User: A histidine sits in a loop of my target, beside helices bearing exposed leucines. The target is an HPr domain-containing protein from Thermodesulfobacteriota, possibly just one domain of it, and the binder is a nanobody.

Target: MLKEKVIIENELGLHARPAAKLAEVARRFKARVYLKKGSRTAEASSILDVLTLACQKGSTVEIWAEGEEAERALKEIITLLRSKAP

Starting nanobody: QLQLQESGPGLVKPSETLSLTCTVSGGSVSSGGSEWMWIRQPPGKGLEWIGHILSSGTTDYNPSLKNRVTISVDTSKNQFSLKLSSVTAADTAVYYCARLRIKGDASFSRGQGTLVTVSS

This is the structural model for those sequences.
């Protein structure tokens, strides 16, 4: 189990478009990726789970990854979450 | 308390347009700071974001669907809608409407979903 903390930099937070992209990216790997915000956990491949976290700019999210491609998945998802791009 | 309810035909023929309406109560589609969206889940598959509309009328669509998708708002009825053109069996799914508040106290609300089957 690999893990890393990320602060959301997107001005609109983890809104629909980046949440959809996150879910798409998470599904490409032989890995399970989870986002944790406080006591809440979302499977990254589920856009409903991710949107339910309702992460705003400045939210701290912990990313957990496990599986054959966990390291690659973690790196790509962190890059995506640190993006300020609209 | 915000509530969302999907409505529309449960059966659509191939090549026709799928049309759904989301009726909002306990809040207004005209208020800023929210994304009003459509999401779907094909049977046995993962959830897919279709697109969303802001109170300004600005839309954003999933690139895989954008040539076939129109999302619009009817402020007089406090509704937003989905049109998906040229449907095939691959468009059979449970369709959800939802609101993500992106300003103020962030929150996410969704309807219970409605099954739309594309079949001859």
């Amino acid at each position: 189990m690999l893990k890393e903390k990320v602060i959301i930099e997107n001005e609109l937070g983890l809104h629909a478009r980046p949440a959809a992209k996150l879910a798409e990216v998470a599904r490409r790997f032989k890995a399970r990726v989870y986002l944790k915000k406080g006591s809440r956990t979302a499977e990254a491949s589920s856009i409903l789970d991710v949107l339910t976290l309702a992460c705003q700019k400045g939210s701290t999210v912990e990313i957990w990854a496990e599986g054959e491609e966990a390291e690659r998945a973690l790196k790509e998802i962190i890059t995506l979450l640190r993006s300020k791009a609209p | 308390q915000l509530q969302l309810q999907e409505s529309g035909p449960g059966l659509v023929k191939p090549s026709e347009t799928l049309s759904l309406t989301c009726t909002v109560s306990g809040g207004s589609v005209s208020s800023g700071g929210s994304e009003w969206m459509w999401i779907r889940q094909p049977p046995g598959k993962g959830l897919e974001w279709i697109g969303h509309i802001l109170s300004s009328g600005t839309t954003d669509y999933n690139p895989s669907l954008k040539n076939r998708v129109t999302i619009s708002v009817d402020t007089s009825k406090n509704q937003f809608s989905l049109k998906l053109s040229s449907v095939t069996a691959a468009d059979t799914a449970v369709y959800y409407c939802a609101r993500l508040r992106i300003k103020g106290d962030a929150s996410f609300s969704r309807g219970q979903g409605t099954l739309v089957t594309v079949s001859s």

How should I read the replacements?

Expert: Each round alters the parent, the best nanobody so far. Replaced residues are the nanobody's, and the residues they touch are the target's, including that histidine, His15. Numbering is sequential along each chain, without an antibody scheme. Every structure and binding effect here is computed, not measured.

User: Ile102, in CDR3, only grazes target Leu12, His15 and Gln56. Verdict on tryptophan in place of Ile102?

Expert: Detrimental, by prediction, so the parent stays. The tryptophan rests on Leu12 and makes a backbone hydrogen bond to Gln56, contacts that don't explain the loss.

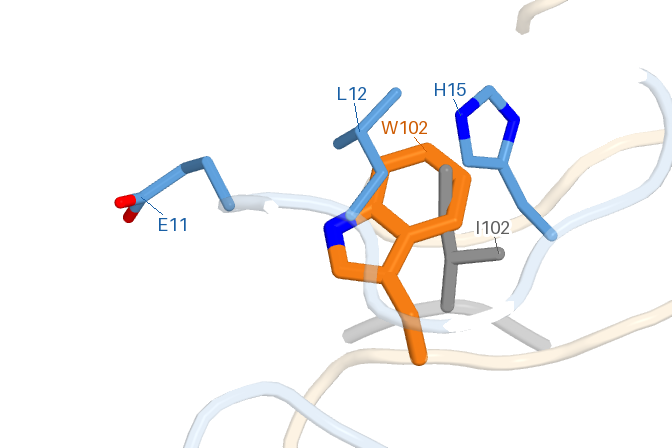
Tryptophan in place of Ile102, with the old side chain gray, the new one orange, and target Glu11, Leu12 and His15 blue. Each close-up shows one of several predicted models, with close polar atoms joined by dashes; the text follows the consensus of the predictions, so the two can differ.

User: Nearby Leu100 lies against His15 and Ala54. What verdict would you give tryptophan in place of both Leu100 and Ile102?

Expert: Favourable; predicted binding goes up, and both replacements carry forward. Trp100 keeps those contacts, adds Cys55 and hydrogen bonds to the backbone of Leu12, while Trp102 leans on Leu12. Since Trp102 alone loses ground, the difference is Trp100, whose broad ring and NH donor probably suit these target loops.

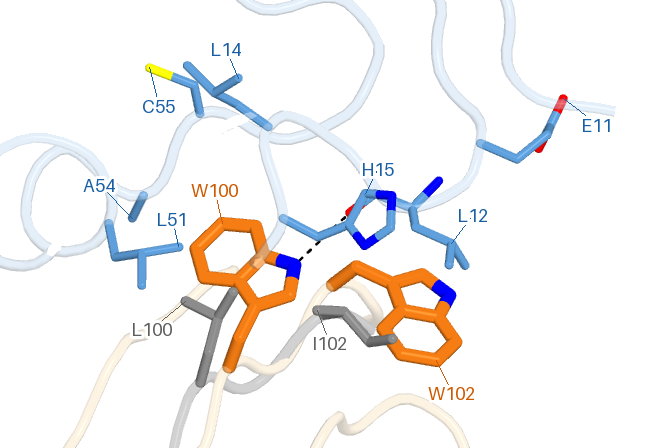
Tryptophan in place of Leu100 and Ile102, with target Leu12, His15, Ala54 and Cys55.

User: The backbone of Tyr61 hydrogen bonds to target Arg17. Do phenylalanine in place of Tyr61 and tyrosine in place of Trp100 bring stronger binding than the parent's?

Expert: No, modelled binding weakens. Phe61 keeps the backbone bond, whereas Tyr100 touches His15 and Leu51 but gives up Ala54, Cys55 and the bond to Leu12. That suggests position 100, though neither replacement is tested alone.

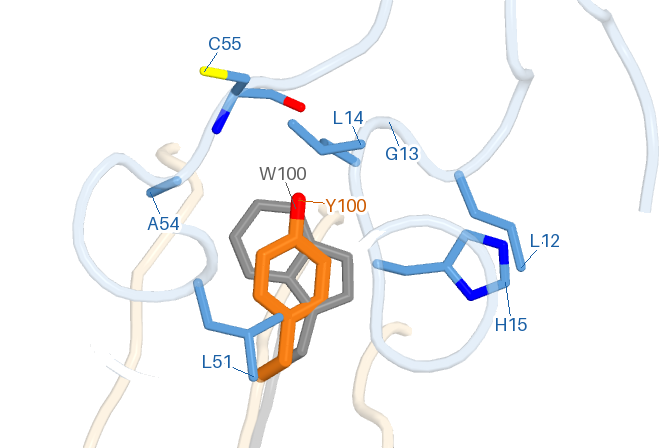
Tyrosine in place of Trp100, with target Leu12, His15, Leu51, Ala54 and Cys55.

User: Phe108 nestles against Leu48, Leu51 and Thr52 on a target helix. Is histidine in place of Phe108 predicted to strengthen or weaken binding?

Expert: Predicted to weaken it greatly. No reliable bound arrangement emerges, so the new contacts are unknown. A smaller, polar ring is probably a poor partner for this greasy patch.

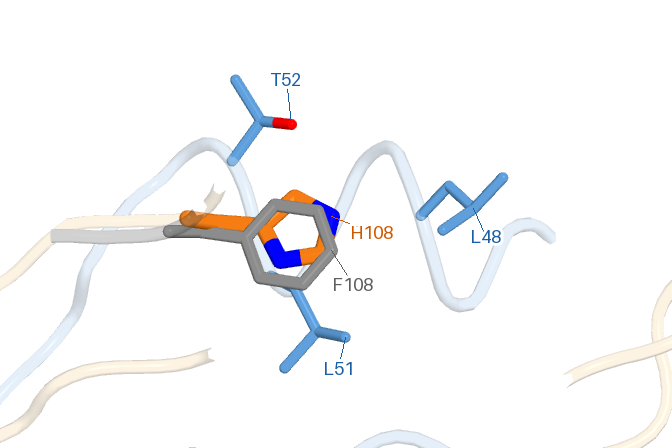
Histidine in place of Phe108, with target Leu48, Leu51 and Thr52.

User: His52 just brushes target Ala16, and Trp102 rests on Leu12. Verdict on lysine in place of His52 with methionine in place of Trp102?

Expert: Detrimental, as computed. Lys52 skims His15 and Ala16, and Met102 trades Leu12 for Gln56. The framework gains contacts with target Ser46 and Leu48, but Trp100 loses Cys55 and the nanobody's Ala106 loses Gln56. Either the added charge or the missing ring could be responsible.

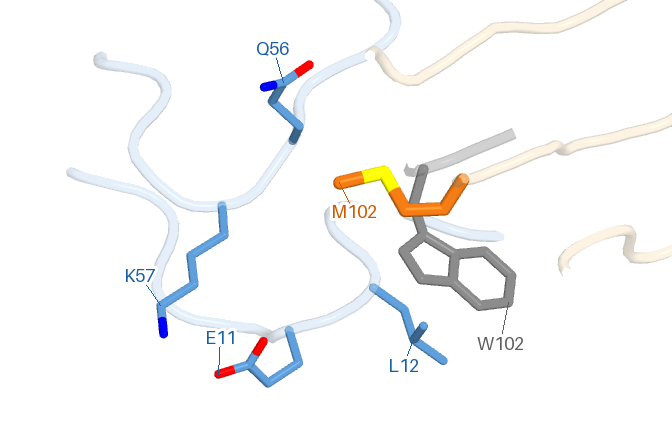
Methionine in place of Trp102, with target Glu11, Leu12, Gln56 and Lys57.

User: The parent still has Trp102 on Leu12 and Phe108 on the helix. What verdict would you give serine in place of Trp102 with methionine in place of Phe108?

Expert: Unfavourable; predicted binding goes far down. Ser102 hardly reaches Leu12, and Met108 holds only Leu51. Trp100 picks up Leu14 and Leu51 but loses Cys55 and its bond to Leu12. Removing both rings probably leaves too little hydrophobic cover, though their shares can't be separated.

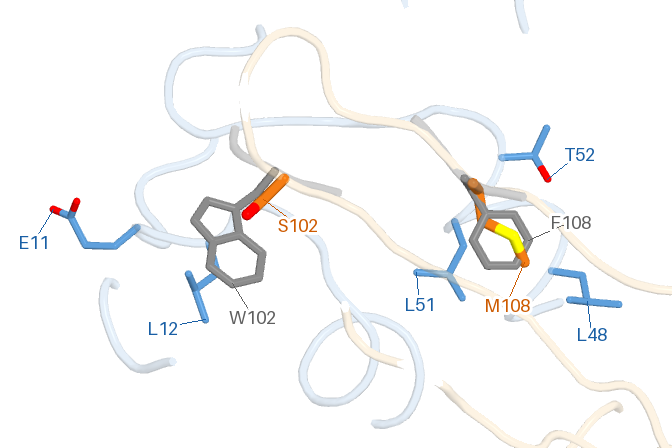
Serine in place of Trp102 and methionine in place of Phe108, with target Leu12, Leu48, Leu51 and Thr52.

User: Glu35, in CDR1, presses against His15 and hydrogen bonds to both it and the backbone of Ala16. Does asparagine in place of Glu35 bring stronger binding?

Expert: No, computed binding weakens sharply. Asn35 still bonds to His15 but loses the close fit against it and the bond to Ala16. Amid other shifts, the nanobody's Trp49 leaves target Ile47. The shorter, neutral side chain seems unable to bridge both partners.

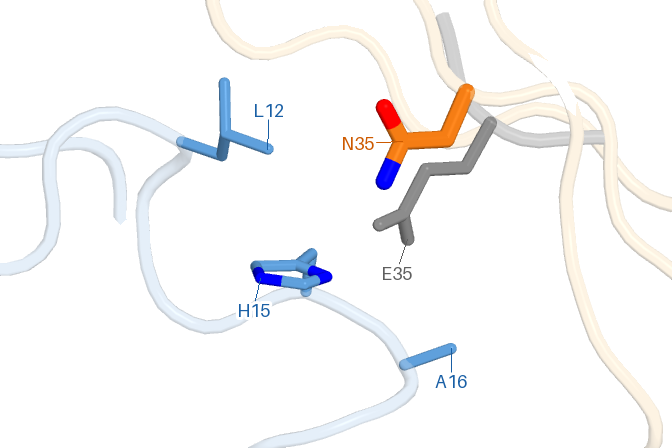
Asparagine in place of Glu35, with target Leu12, His15 and Ala16.

User: Take that same glutamate, and Tyr61 with its backbone bond to Arg17. Is arginine in place of Glu35, with histidine in place of Tyr61, predicted to strengthen or weaken binding?

Expert: Predicted to weaken it severely, with no trustworthy model of the complex. Arginine is bulky, positive and unable to accept hydrogen bonds as glutamate does, a plausible cause, although His61 may contribute.

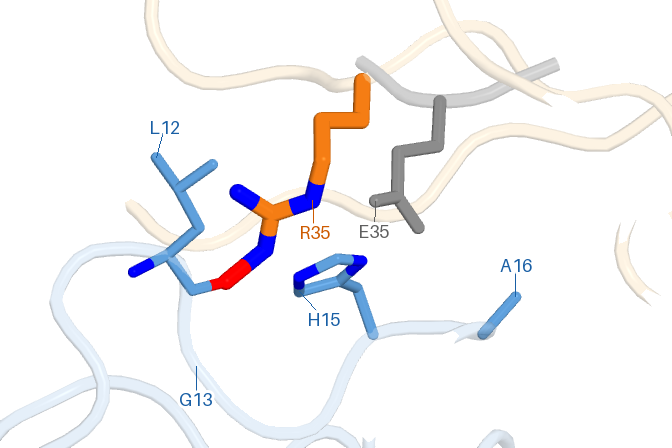
Arginine in place of Glu35, with target Leu12, Gly13, His15 and Ala16.

User: Verdict on leucine in place of Glu35, the partner of His15 and Ala16?

Expert: Detrimental in the prediction, though less so than asparagine. Leu35 sits against Leu12 and His15 without hydrogen bonds. Trp100 gains contacts, while the nanobody's Met37 and Trp49 shed some. Hydrophobic contact may partly make up for the missing bonds.

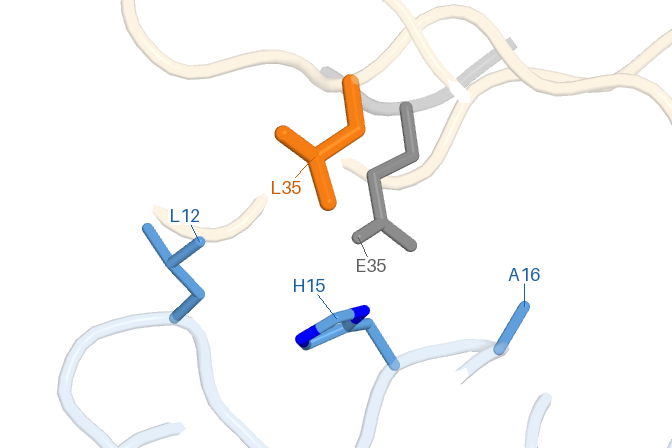
Leucine in place of Glu35, with target Leu12, His15 and Ala16.

User: What verdict would you give alanine in place of His52, which has only that glancing contact with Ala16?

Expert: Favourable; expected binding goes up, and Ala52 joins the parent. It makes no lasting target contact, so contacts don't explain the gain. A small side chain may leave its neighbours more room.

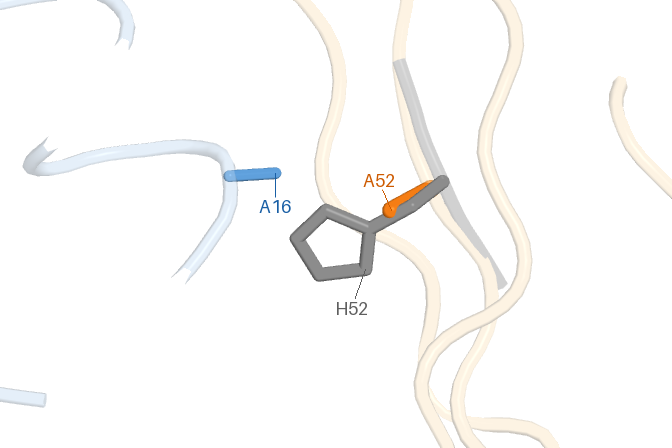
Alanine in place of His52, with target Ala16.

User: In this parent, Trp100 bonds to the Leu12 backbone and touches His15, Ala54, Cys55 and Gln56. Does histidine in place of Trp100 bring stronger binding?

Expert: No, predicted binding weakens greatly. His100 retains only the His15 contact. As with tyrosine, a single ring apparently cannot span both target loops while supplying the hydrogen bond.

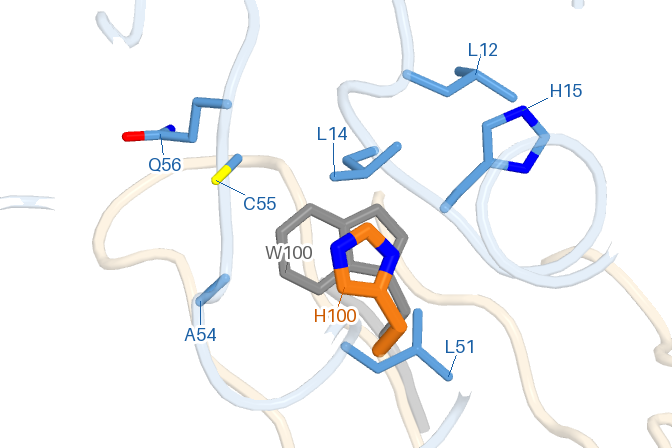
Histidine in place of Trp100, with target Leu12, His15, Ala54, Cys55 and Gln56.

User: Trp102 still lies on Leu12. Is methionine in place of Trp102, alone this round, predicted to strengthen or weaken binding?

Expert: Predicted to weaken it by a wide margin. Met102 also touches Leu12, but the backbone bond to target Gln56 passes from the nanobody's Gly104 to Ala106. A flexible side chain may support the shape of CDR3 less well than a rigid ring.

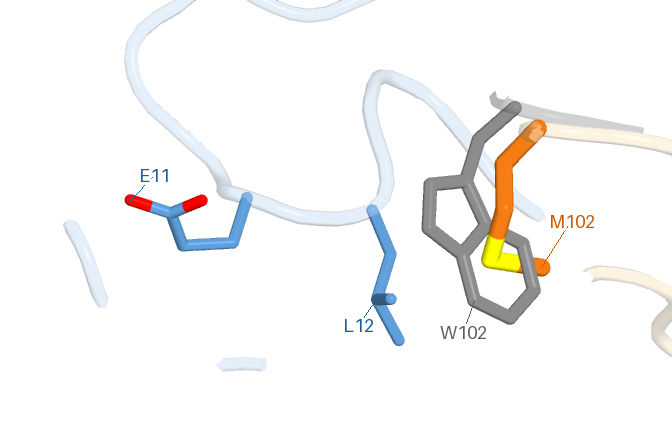
Methionine in place of Trp102, with target Glu11 and Leu12.

User: Asp60, in CDR2, lies against target Arg17 and forms a salt bridge with it. Verdict on asparagine in place of Asp60?

Expert: Detrimental, as modelled. Asn60 makes a hydrogen bond to Arg17 instead, and Tyr61 loses its backbone bond to that arginine. The two side chains are similar in size, so the negative charge probably matters.

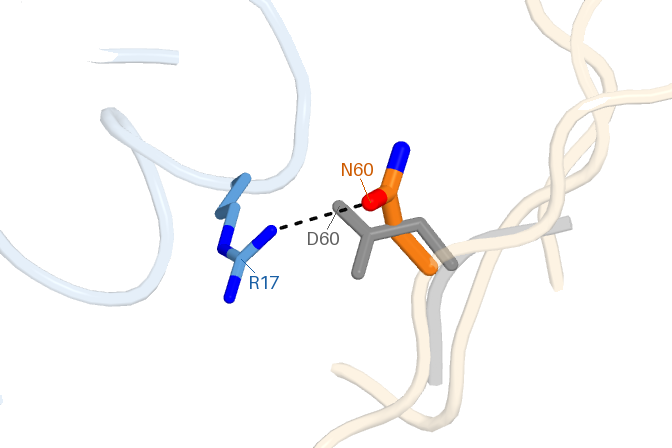
Asparagine in place of Asp60, with target Arg17.

User: Ala106 touches Gln56, and Trp102 touches Leu12. What verdict would you give leucine in place of Trp102 with proline in place of Ala106?

Expert: Unfavourable; computed binding drops steeply. Leu102 scarcely meets Leu12 and His15, Pro106 contacts Ala54 and Gln56, and Gly104 loses its bond to Gln56. Thinner cover of Leu12, a loop constrained by proline, or both could account for it.

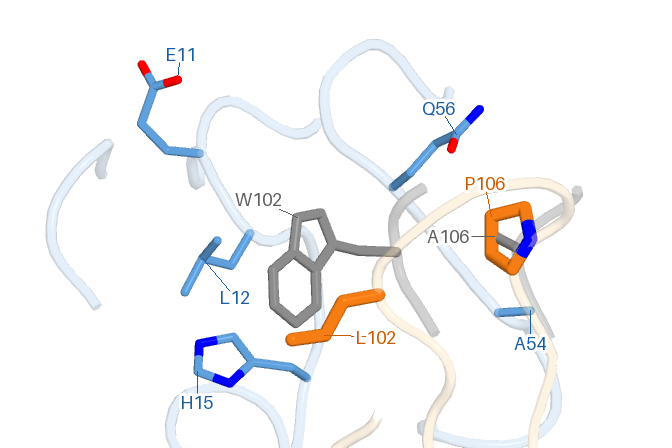
Leucine in place of Trp102 and proline in place of Ala106, with target Leu12, His15, Ala54 and Gln56.

User: Does isoleucine in place of Trp102, restoring the starting residue beside Leu12, bring stronger binding than the parent's?

Expert: No, predicted binding is far weaker. Ile102 touches Leu12, but Gly104 again loses its bond to Gln56, and Trp100 picks up Gly13, Leu14 and Leu51. Isoleucine beats tryptophan in the first round, so the value of Trp102 seems to depend on its surroundings, most plausibly on Trp100, although Ala52 also differs.

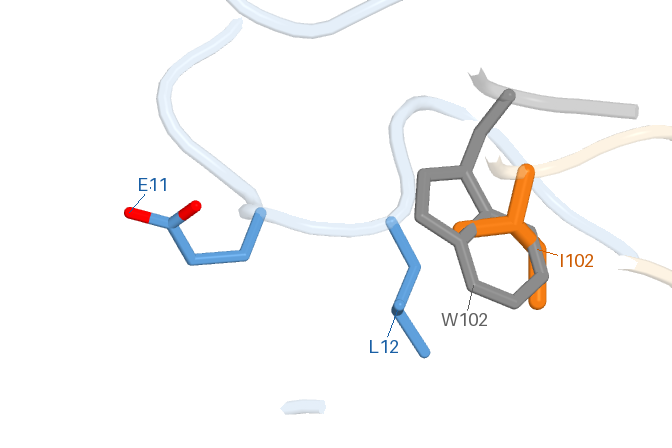
Isoleucine in place of Trp102, with target Glu11 and Leu12.

User: Trp36, in CDR1, has no persistent contact with the target. Is serine in place of Trp36 predicted to strengthen or weaken binding?

Expert: Predicted to strengthen it, so Ser36 is kept. It stays off the target too, but the nanobody's Ile39 now meets Leu48, and Trp102 gains a backbone hydrogen bond to Gln56. The effect is presumably indirect, perhaps a resettling of nearby residues.

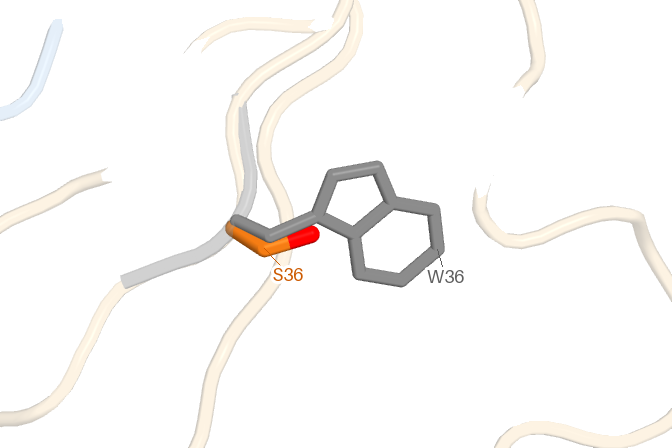
Serine in place of Trp36, with no target residue close enough to be drawn.

User: Which design comes out best, and what does this target want from a binder?

Expert: The best has serine in place of Trp36, alanine in place of His52, and tryptophan in place of both Leu100 and Ile102. Its predicted binding is far better than the start's, and its interface is modelled with confidence.

Final nanobody: QLQLQESGPGLVKPSETLSLTCTVSGGSVSSGGSESMWIRQPPGKGLEWIGAILSSGTTDYNPSLKNRVTISVDTSKNQFSLKLSSVTAADTAVYYCARWRWKGDASFSRGQGTLVTVSS

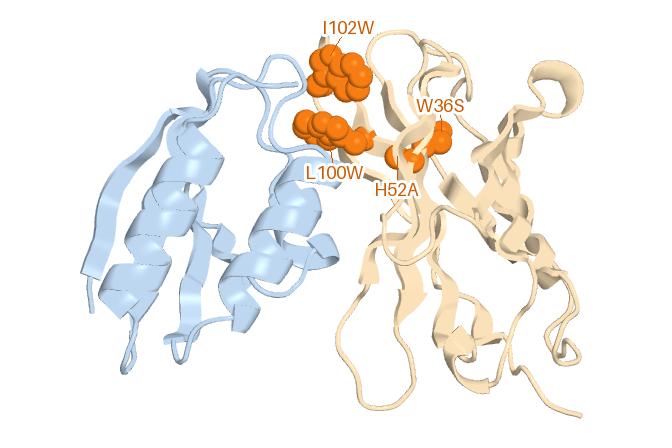
The whole final complex, with the target pale blue, the nanobody pale orange and side chains that differ from the start as orange spheres.

The predictions favor tryptophan at nanobody position 100, spanning target His15 and the loop from Ala54 to Gln56 while bonding to the Leu12 backbone. In its company, they favor a second tryptophan at 102 over Leu12. They prefer glutamate at 35 to bridge His15 and Ala16, aspartate at 60 to pair with Arg17, and phenylalanine at 108 against Leu48, Leu51 and Thr52. The nanobody's Met37, Ile39, Leu47 and Trp49 add hydrophobic contact with the helices, though no round tests them.

Small side chains are favored at 36 and 52, where they make no direct contact. What the predictions discourage is shrinking either of the paired tryptophans, putting a polar ring at 108, or giving up the acids at 35 and 60.